Client: What is the target?

Consultant: The quinol monooxygenase YgiN from Bacteroidota, possibly just one domain of it. The site is a largely helical surface mixing acidic, polar and hydrophobic side chains.

Client: Here is the target sequence: MIQSKENIVITATYQVGEENLPVVLELLRQVQSLSVLESGCMYYQAHQTMENPGEIFLYEIYENEKALNQHRLSQHFQEIVVQQIVPLLQSRNVSILKPII

And the starting binder, a nanobody: QVKLQESGGGLVQPGESLTLSCAVSVRNFELYSFGWYRQAPGKQREMVASITKSGNAFYLDSVKGRFTVSRDNTKNTVKLQMNSLKPEDTAIYYCNALLVKGRRGSEYWGQGTQVTVSS

Co-folded model of the target and the binder:
């Protein structure tokens, strides 16, 4: 999974109200399906906390900084994540991480 | 009230083609994005294709090059052209519509249409 210290790990936590949760989940399915097809995306998984369905955790791995930048410029990121998902969230927390080992 | 009605499913032989159509009863069709999803028995529903408000299409890797999604904003229809069908494509196919306006999202589903590719 992690294969190099150049790999970039993204974690994100979303808080979503019950009213918007079904739509956010469907949009995340679209984003996940498209993101895994990017040549530089090594892993992309959205998770839902078992005891709190409105809390969503994303775990993503990109080959390097260039691959992350290409993901963030992609049509599915801009049109789905930025324009549709983000306005529906109560909060969004994103961390950009480098592997230690 | 938003209503989605799929049509065009049926039984076909491997290698044949089908066109699915989704009639969408809305006033502001151009504000919606759409998707085609499928569910085979015992499996989770998966996105097959989606199309944004601006007409950009995205596909599941296993159907890319064989399936084409399109939208007609004048006829309020969404279509899925399915070519080179395989037994693995056998499923109920659902039309999905999403509207995001301000801080509110709305989601709508059709009843589904059965596609069966004989093995």
């Amino acid at each position: 999974m992690i294969q190099s210290k150049e790999n970039i790990v993204i974690t994100a936590t979303y808080q979503v109200g019950e009213e918007n949760l079904p739509v956010v989940l469907e949009l995340l399915r679209q984003v996940q399906s498209l993101s895994v097809l990017e040549s530089g995306c090594m892993y992309y998984q959205a998770h839902q906390t078992m005891e709190n369905p409105g809390e969503i955790f994303l775990y993503e791995i990109y080959e390097n900084e260039k691959a992350l930048n290409q993901h963030r410029l992609s049509q599915h990121f801009q049109e789905i994540v930025v324009q549709q998902i983000v306005p529906l969230l109560q909060s969004r927390n994103v961390s950009i991480l480098k592997p230690i080992i | 009230q938003v209503k989605l009605q799929e049509s065009g499913g049926g039984l076909v032989q491997p290698g044949e083609s089908l066109t699915l159509s989704c009639a969408v009863s809305v006033r502001n069709f151009e504000l919606y994005s759409f998707g085609w999803y499928r569910q085979a028995p015992g499996k989770q529903r998966e996105m097959v294709a989606s199309i944004t408000k601006s007409g950009n299409a995205f596909y599941l890797d296993s159907v890319k090059g064989r399936f084409t999604v399109s939208r007609d904003n004048t006829k309020n229809t969404v279509k899925l052209q399915m070519n080179s069908l395989k037994p693995e494509d056998t499923a109920i196919y659902y039309c999905n519509a999403l509207l995001v306006k301000g801080r509110r999202g709305s989601e709508y589903w059709g009843q589904g249409t059965q596609v069966t590719v004989s093995s």

Consultant: Numbering is sequential along each chain, with no antibody scheme. All structures and outcomes here come from computational prediction, not measurement. Each trial makes substitutions in the reference, the best binder so far, which stays unless I name a successor.

Client: Would Tyr59→Ile + Ser106→Asn strengthen the binder's grip?

Consultant: No, the predicted grip is far weaker. Tyr59 in CDR2 only grazes target Leu34 and Leu37, and Ser106 in CDR3 grazes target Val23. The variant has no reliable placement, which such marginal contacts don't explain.

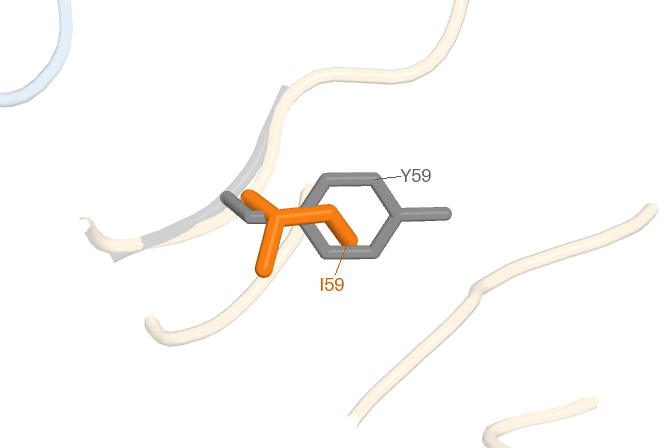
Tyr59→Ile, with old side chains gray, new ones orange and target residues blue, though none is close enough to draw here. Only one of the repeated predictions is pictured each time, with dashes for its possible hydrogen bonds; the text follows the consensus of the predictions, so the two can differ.

Client: Does Arg103→Phe + Arg104→Thr make the binder less effective?

Consultant: Yes, far less in the model, with no dependable pose. In CDR3, Arg103's backbone hydrogen-bonds to target Asn20, while Arg104 skims target Glu19. Removing two positive charges near that glutamate may hurt.

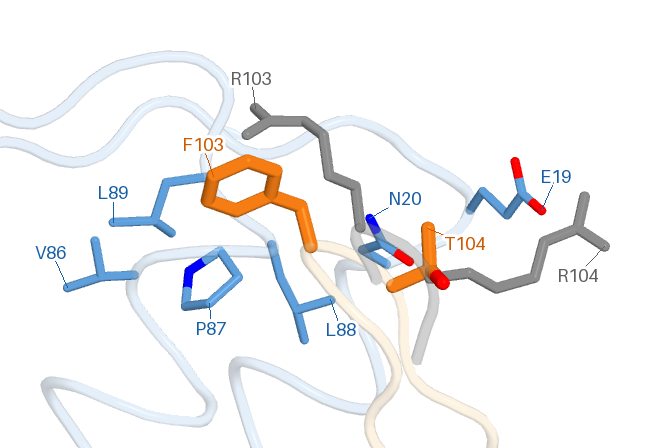
Arg103→Phe + Arg104→Thr beside target Glu19, Asn20 and Leu88.

Client: What does Thr52→Ser + Leu98→Arg do to binding?

Consultant: It sharply weakens predicted binding, leaving the placement uncertain. Thr52 in CDR2 hydrogen-bonds to target Glu79, and Leu98 in CDR3 rests on target Leu27. Serine keeps a hydroxyl, so I suspect the charge introduced against that leucine.

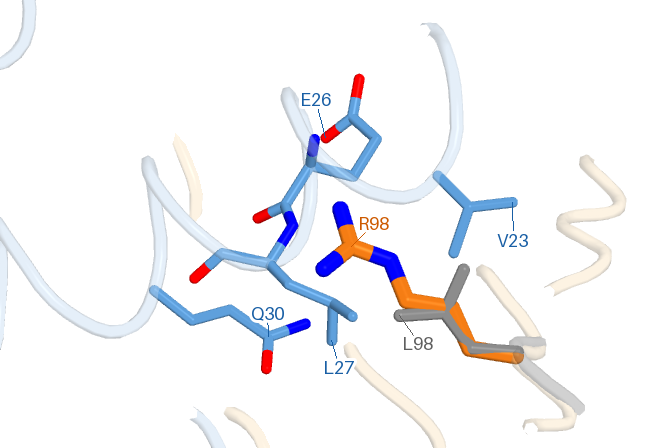
Leu98→Arg beside target Val23, Glu26, Leu27 and Gln30.

Client: Is Val100→Lys + Arg104→Tyr harmful or helpful to the complex?

Consultant: Very harmful, by prediction; no convincing complex emerges. Val100 in CDR3 nestles against target Gln84 and Leu88, where lysine's length and charge may fit poorly. Losing Arg104's charge could also contribute.

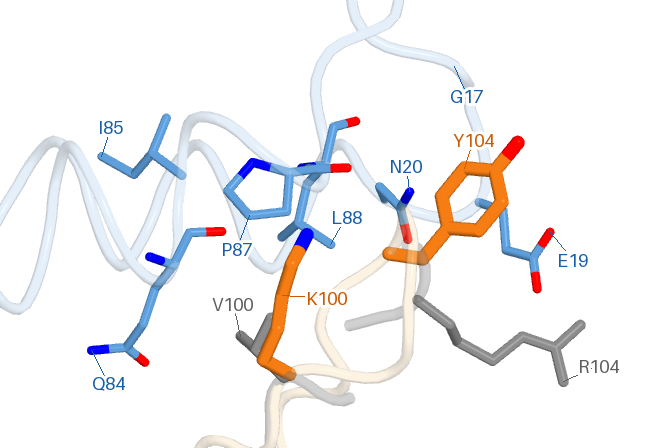
Val100→Lys + Arg104→Tyr near target Glu19, Gln84 and Leu88.

Client: Would Asn56→Arg + Phe58→Leu tighten the grip?

Consultant: Yes, predicted binding is much stronger, and this becomes the reference. In CDR2, position 56 trades contact with target Gln75 and a hydrogen bond to Glu79 for contact with Leu34 and a hydrogen bond to His76. Position 58 moves from target Leu34, Gln75 and His76 to Gln30, Ser33 and Leu34. Binder Lys53 also gains a backbone hydrogen bond to target Glu79. The loop apparently settles better, though neither substitution can be credited alone.

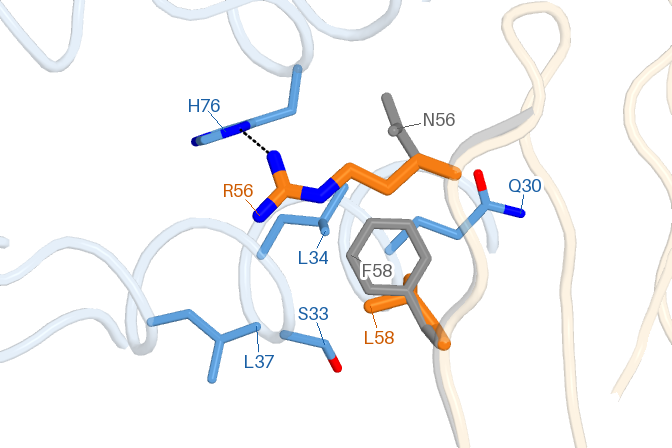
Asn56→Arg + Phe58→Leu with target Gln30, Ser33, Leu34 and His76.

Client: Does Gly102→Asn + Ser106→Ala reduce the binder's effectiveness?

Consultant: Yes, the expected loss is large, and the docking becomes unreliable. Gly102 merely brushes target Pro87 and Leu88, as Ser106 does target Val23. Contacts explain little; these residues may shape CDR3.

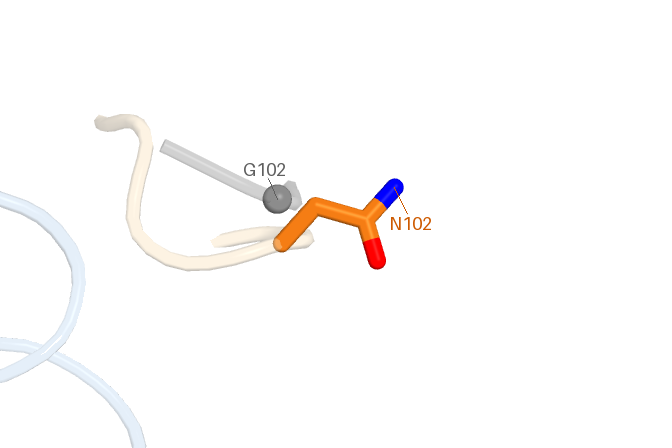
Gly102→Asn, with no target residue near enough to draw.

Client: How does Thr52→Phe + Arg103→Lys affect binding?

Consultant: Modelled binding falls steeply. Phe52 presses against target Gln30, Leu34 and Ile80, which threonine hardly reaches, and binder Leu98 picks up target Val23. Lys103 keeps the backbone bond to target Asn20, but binder Lys53 loses its bond to target Glu79. That loss or the missing arginine might outweigh the added packing.

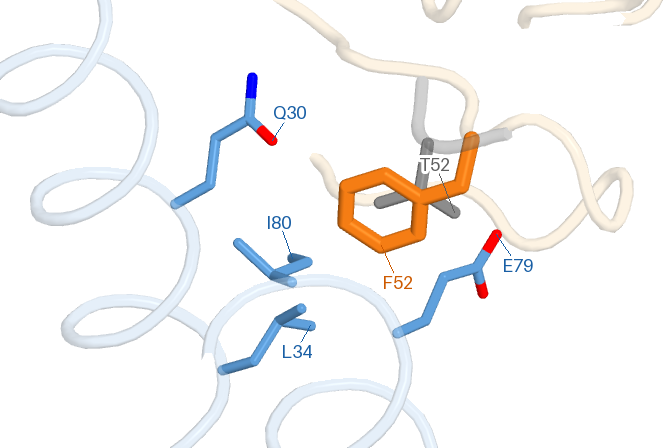
Thr52→Phe with target Gln30, Leu34, Glu79 and Ile80.

Client: Does Val100→Leu + Gly105→Asp harm or help the complex?

Consultant: It does major predicted harm, and the binder docks differently. Position 100 leaves target Gln84 and Leu88 for Arg72, Phe77 and Arg92. Position 105 swaps its backbone bond to target Asn20 for salt bridges with those two arginines. Attractive new contacts need not make up for the old arrangement.

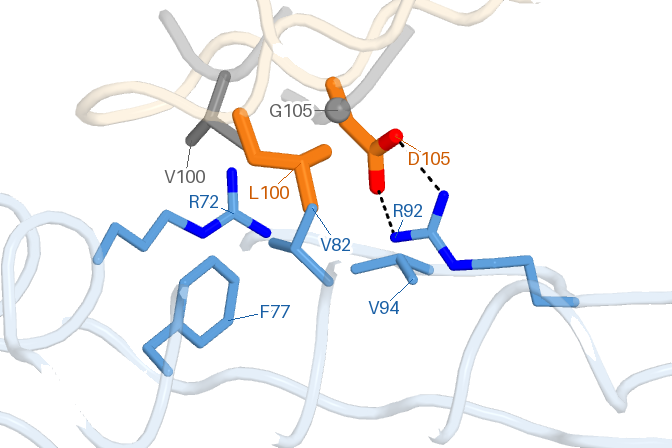
Val100→Leu + Gly105→Asp with target Arg72, Phe77 and Arg92.

Client: Would Leu98→Ile + Arg104→Lys strengthen the hold?

Consultant: No, predicted binding stays roughly where it is, so neither is kept. Ile98 retains contact with target Glu26 but loses Leu27. Lys104 remains peripheral, near target Asn20 and Leu88. Preserving hydrophobicity and charge, respectively, may explain the tolerance.

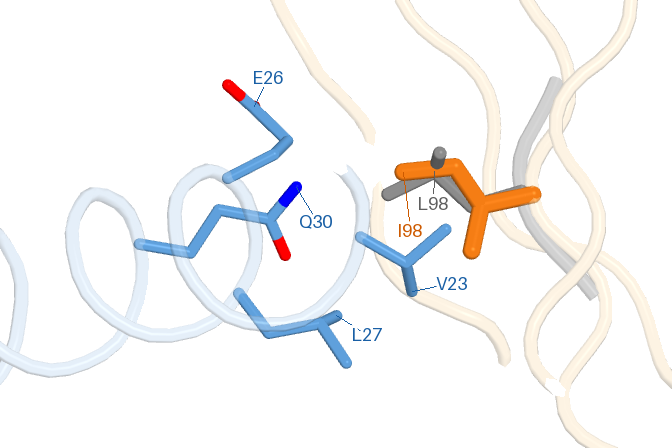
Leu98→Ile with target Val23, Glu26, Leu27 and Gln30.

Client: Does Lys53→Arg + Leu58→Pro leave the binder less effective?

Consultant: Yes, much less in the prediction, and the pose changes. Arg53 adds packing and a salt bridge to the backbone bond with target Glu79, but position 58 abandons target Gln30, Ser33 and Leu34 for Leu73 and Gln78. Proline may distort CDR2's backbone.

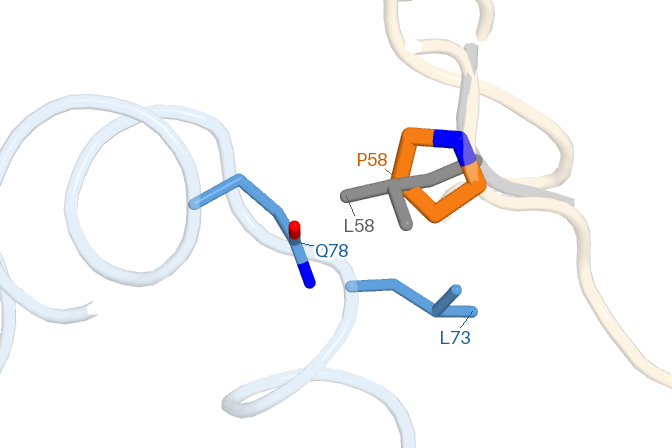
Leu58→Pro with target Leu73 and Gln78.

Client: What does Leu58→Gln + Ser106→Asp do to binding?

Consultant: It greatly weakens computed binding, with no trustworthy pose. A polar amide replaces the leucine against target Leu34, and a negative charge arrives near target Val23. Either could be a poor match for its hydrophobic neighbour.

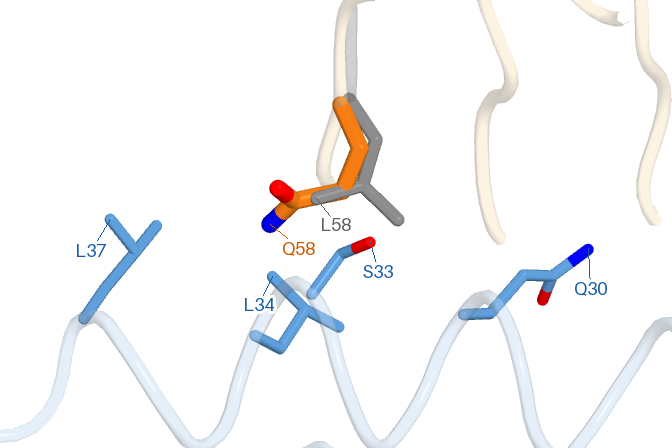
Leu58→Gln beside target Gln30, Ser33, Leu34 and Leu37.

Client: Is Ser54→Asn + Gly105→Lys harmful or helpful?

Consultant: Severely harmful in the model, which cannot settle on a placement. Ser54 in CDR2 hydrogen-bonds to target Gln75 and Glu79, and Gly105's backbone to target Asn20. Larger residues may crowd these close approaches.

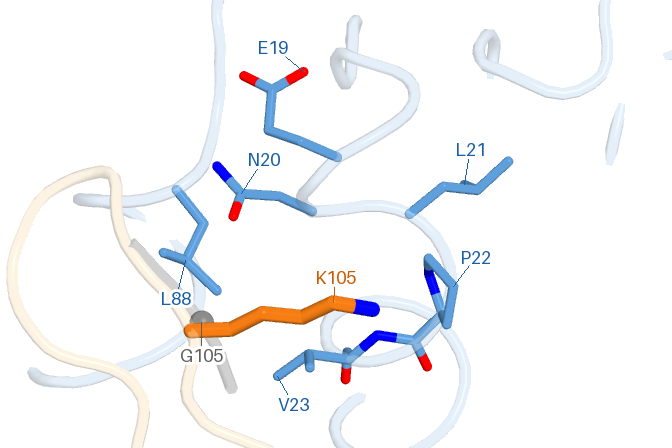
Gly105→Lys beside target Glu19, Asn20 and Val23.

Client: Would Ser54→Lys + Arg56→Lys improve the grip?

Consultant: No, the expected grip is far poorer and the pose unresolved. Lysine might seem suited to target Glu79, but probably cannot reproduce Ser54's short-range hydrogen bonds. Arg56's bond to target His76 is also at stake.

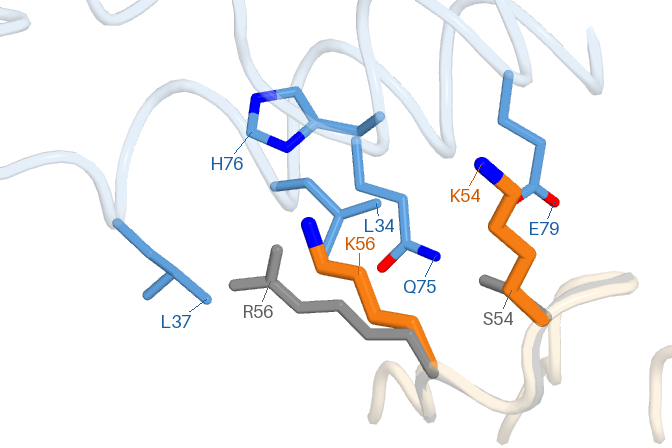
Ser54→Lys + Arg56→Lys near target Gln75, His76 and Glu79.

Client: Does Val100→Thr + Arg103→Asn make the binder less effective?

Consultant: Yes, far less by prediction, without a credible docking. Threonine has valine's shape but brings a hydroxyl toward target Leu88, while asparagine removes the positive charge near target Asn20. Either might be responsible.

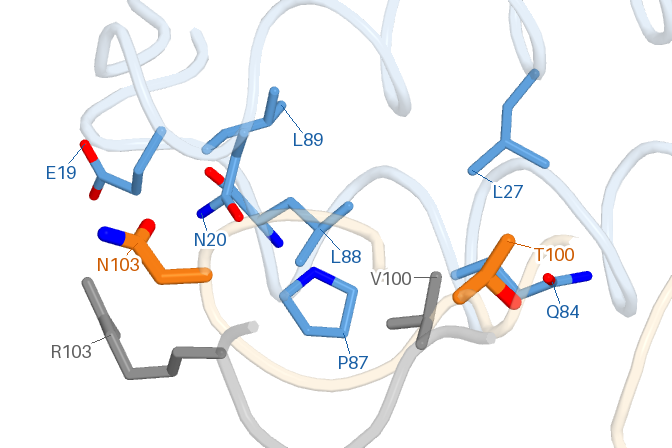
Val100→Thr + Arg103→Asn near target Asn20, Gln84 and Leu88.

Client: What does Thr52→Phe + Arg56→Gly do to binding?

Consultant: It strengthens predicted binding, and this becomes the reference. The pose shifts, with Phe52 now lying against target Glu79, Ile80 and Gln84. Gly56 gives up target Leu34 and His76 and just skirts Gln75. Binder Ser33 and Tyr37 gain hydrogen bonds to target Gln84 and Gln30, respectively, and binder Met47 meets that Gln30. Three binder-to-target contacts go: Lys53 to Glu79, Ser54 to Gln75 and Leu58 to Ser33.

Since Phe52 fares badly alongside Lys103, context appears to matter. Glycine may let the ring find a better seat, or keeping Arg103 may be the difference.

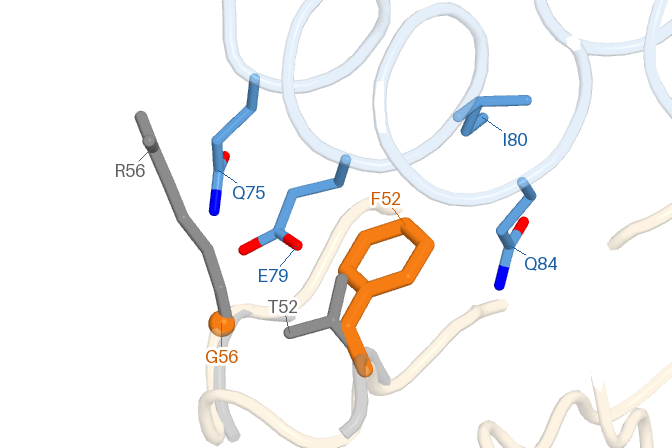
Thr52→Phe + Arg56→Gly with target Gln75, Glu79, Ile80 and Gln84.

Client: Is Phe52→Arg + Val100→Ile harmful or helpful?

Consultant: Very harmful, as modelled, with no secure pose. Arginine could pair with target Glu79 but removes the ring against Ile80. Isoleucine may overfill Val100's place against target Gln84, Pro87 and Leu88.

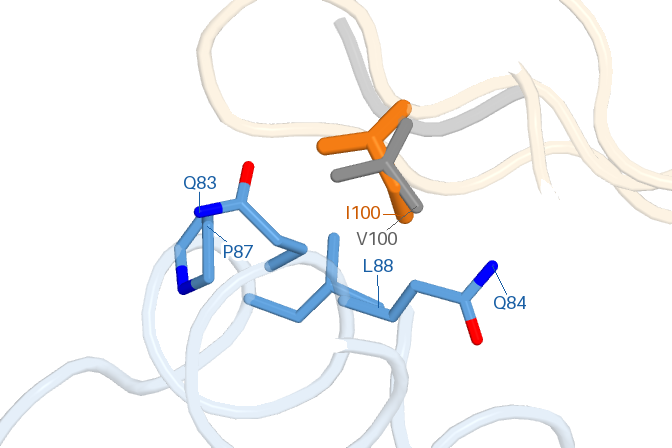
Val100→Ile beside target Gln83, Gln84, Pro87 and Leu88.

Client: Which design comes out best?

Consultant: The one carrying Thr52→Phe + Asn56→Gly + Phe58→Leu. Its interface is confidently modelled, and its predicted binding is far better than the start's.

Its sequence is: QVKLQESGGGLVQPGESLTLSCAVSVRNFELYSFGWYRQAPGKQREMVASIFKSGGALYLDSVKGRFTVSRDNTKNTVKLQMNSLKPEDTAIYYCNALLVKGRRGSEYWGQGTQVTVSS

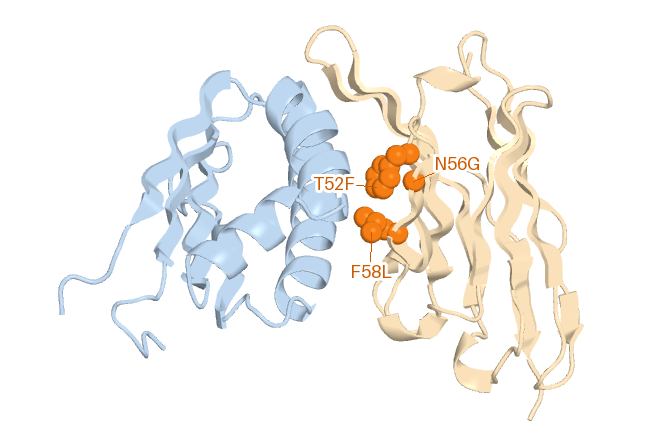
The final complex, with the target pale blue, the binder pale orange and side chains differing from the start as orange spheres.

Client: What does this target want from a binder?

Consultant: The predictions favor hydrophobic packing surrounded by hydrogen bonds. In CDR2, binder Phe52 and Leu58 share target Ile80, with Gly56 nearby and the small Ser54 bonding to target Glu79. Binder Ser33 and Tyr37 supply hydroxyls for target Gln84 and Gln30.

In CDR3, they favor an aliphatic residue at 98, by target Val23 and Leu27, and compact Val100 against target Pro87 and Leu88. Binder Arg103 and Gly105 hold target Asn20 through backbone bonds, with Arg103 also bonding to target Leu89's backbone. Position 104, near target Glu19, seems to accept arginine or lysine.

They disfavor charged or polar replacements at the packing positions, proline at 58, larger residues at 54, 100, 102 and 105, and replacing Ser106 or Arg103. Because every substitution comes paired with another, these single-position preferences remain inferences.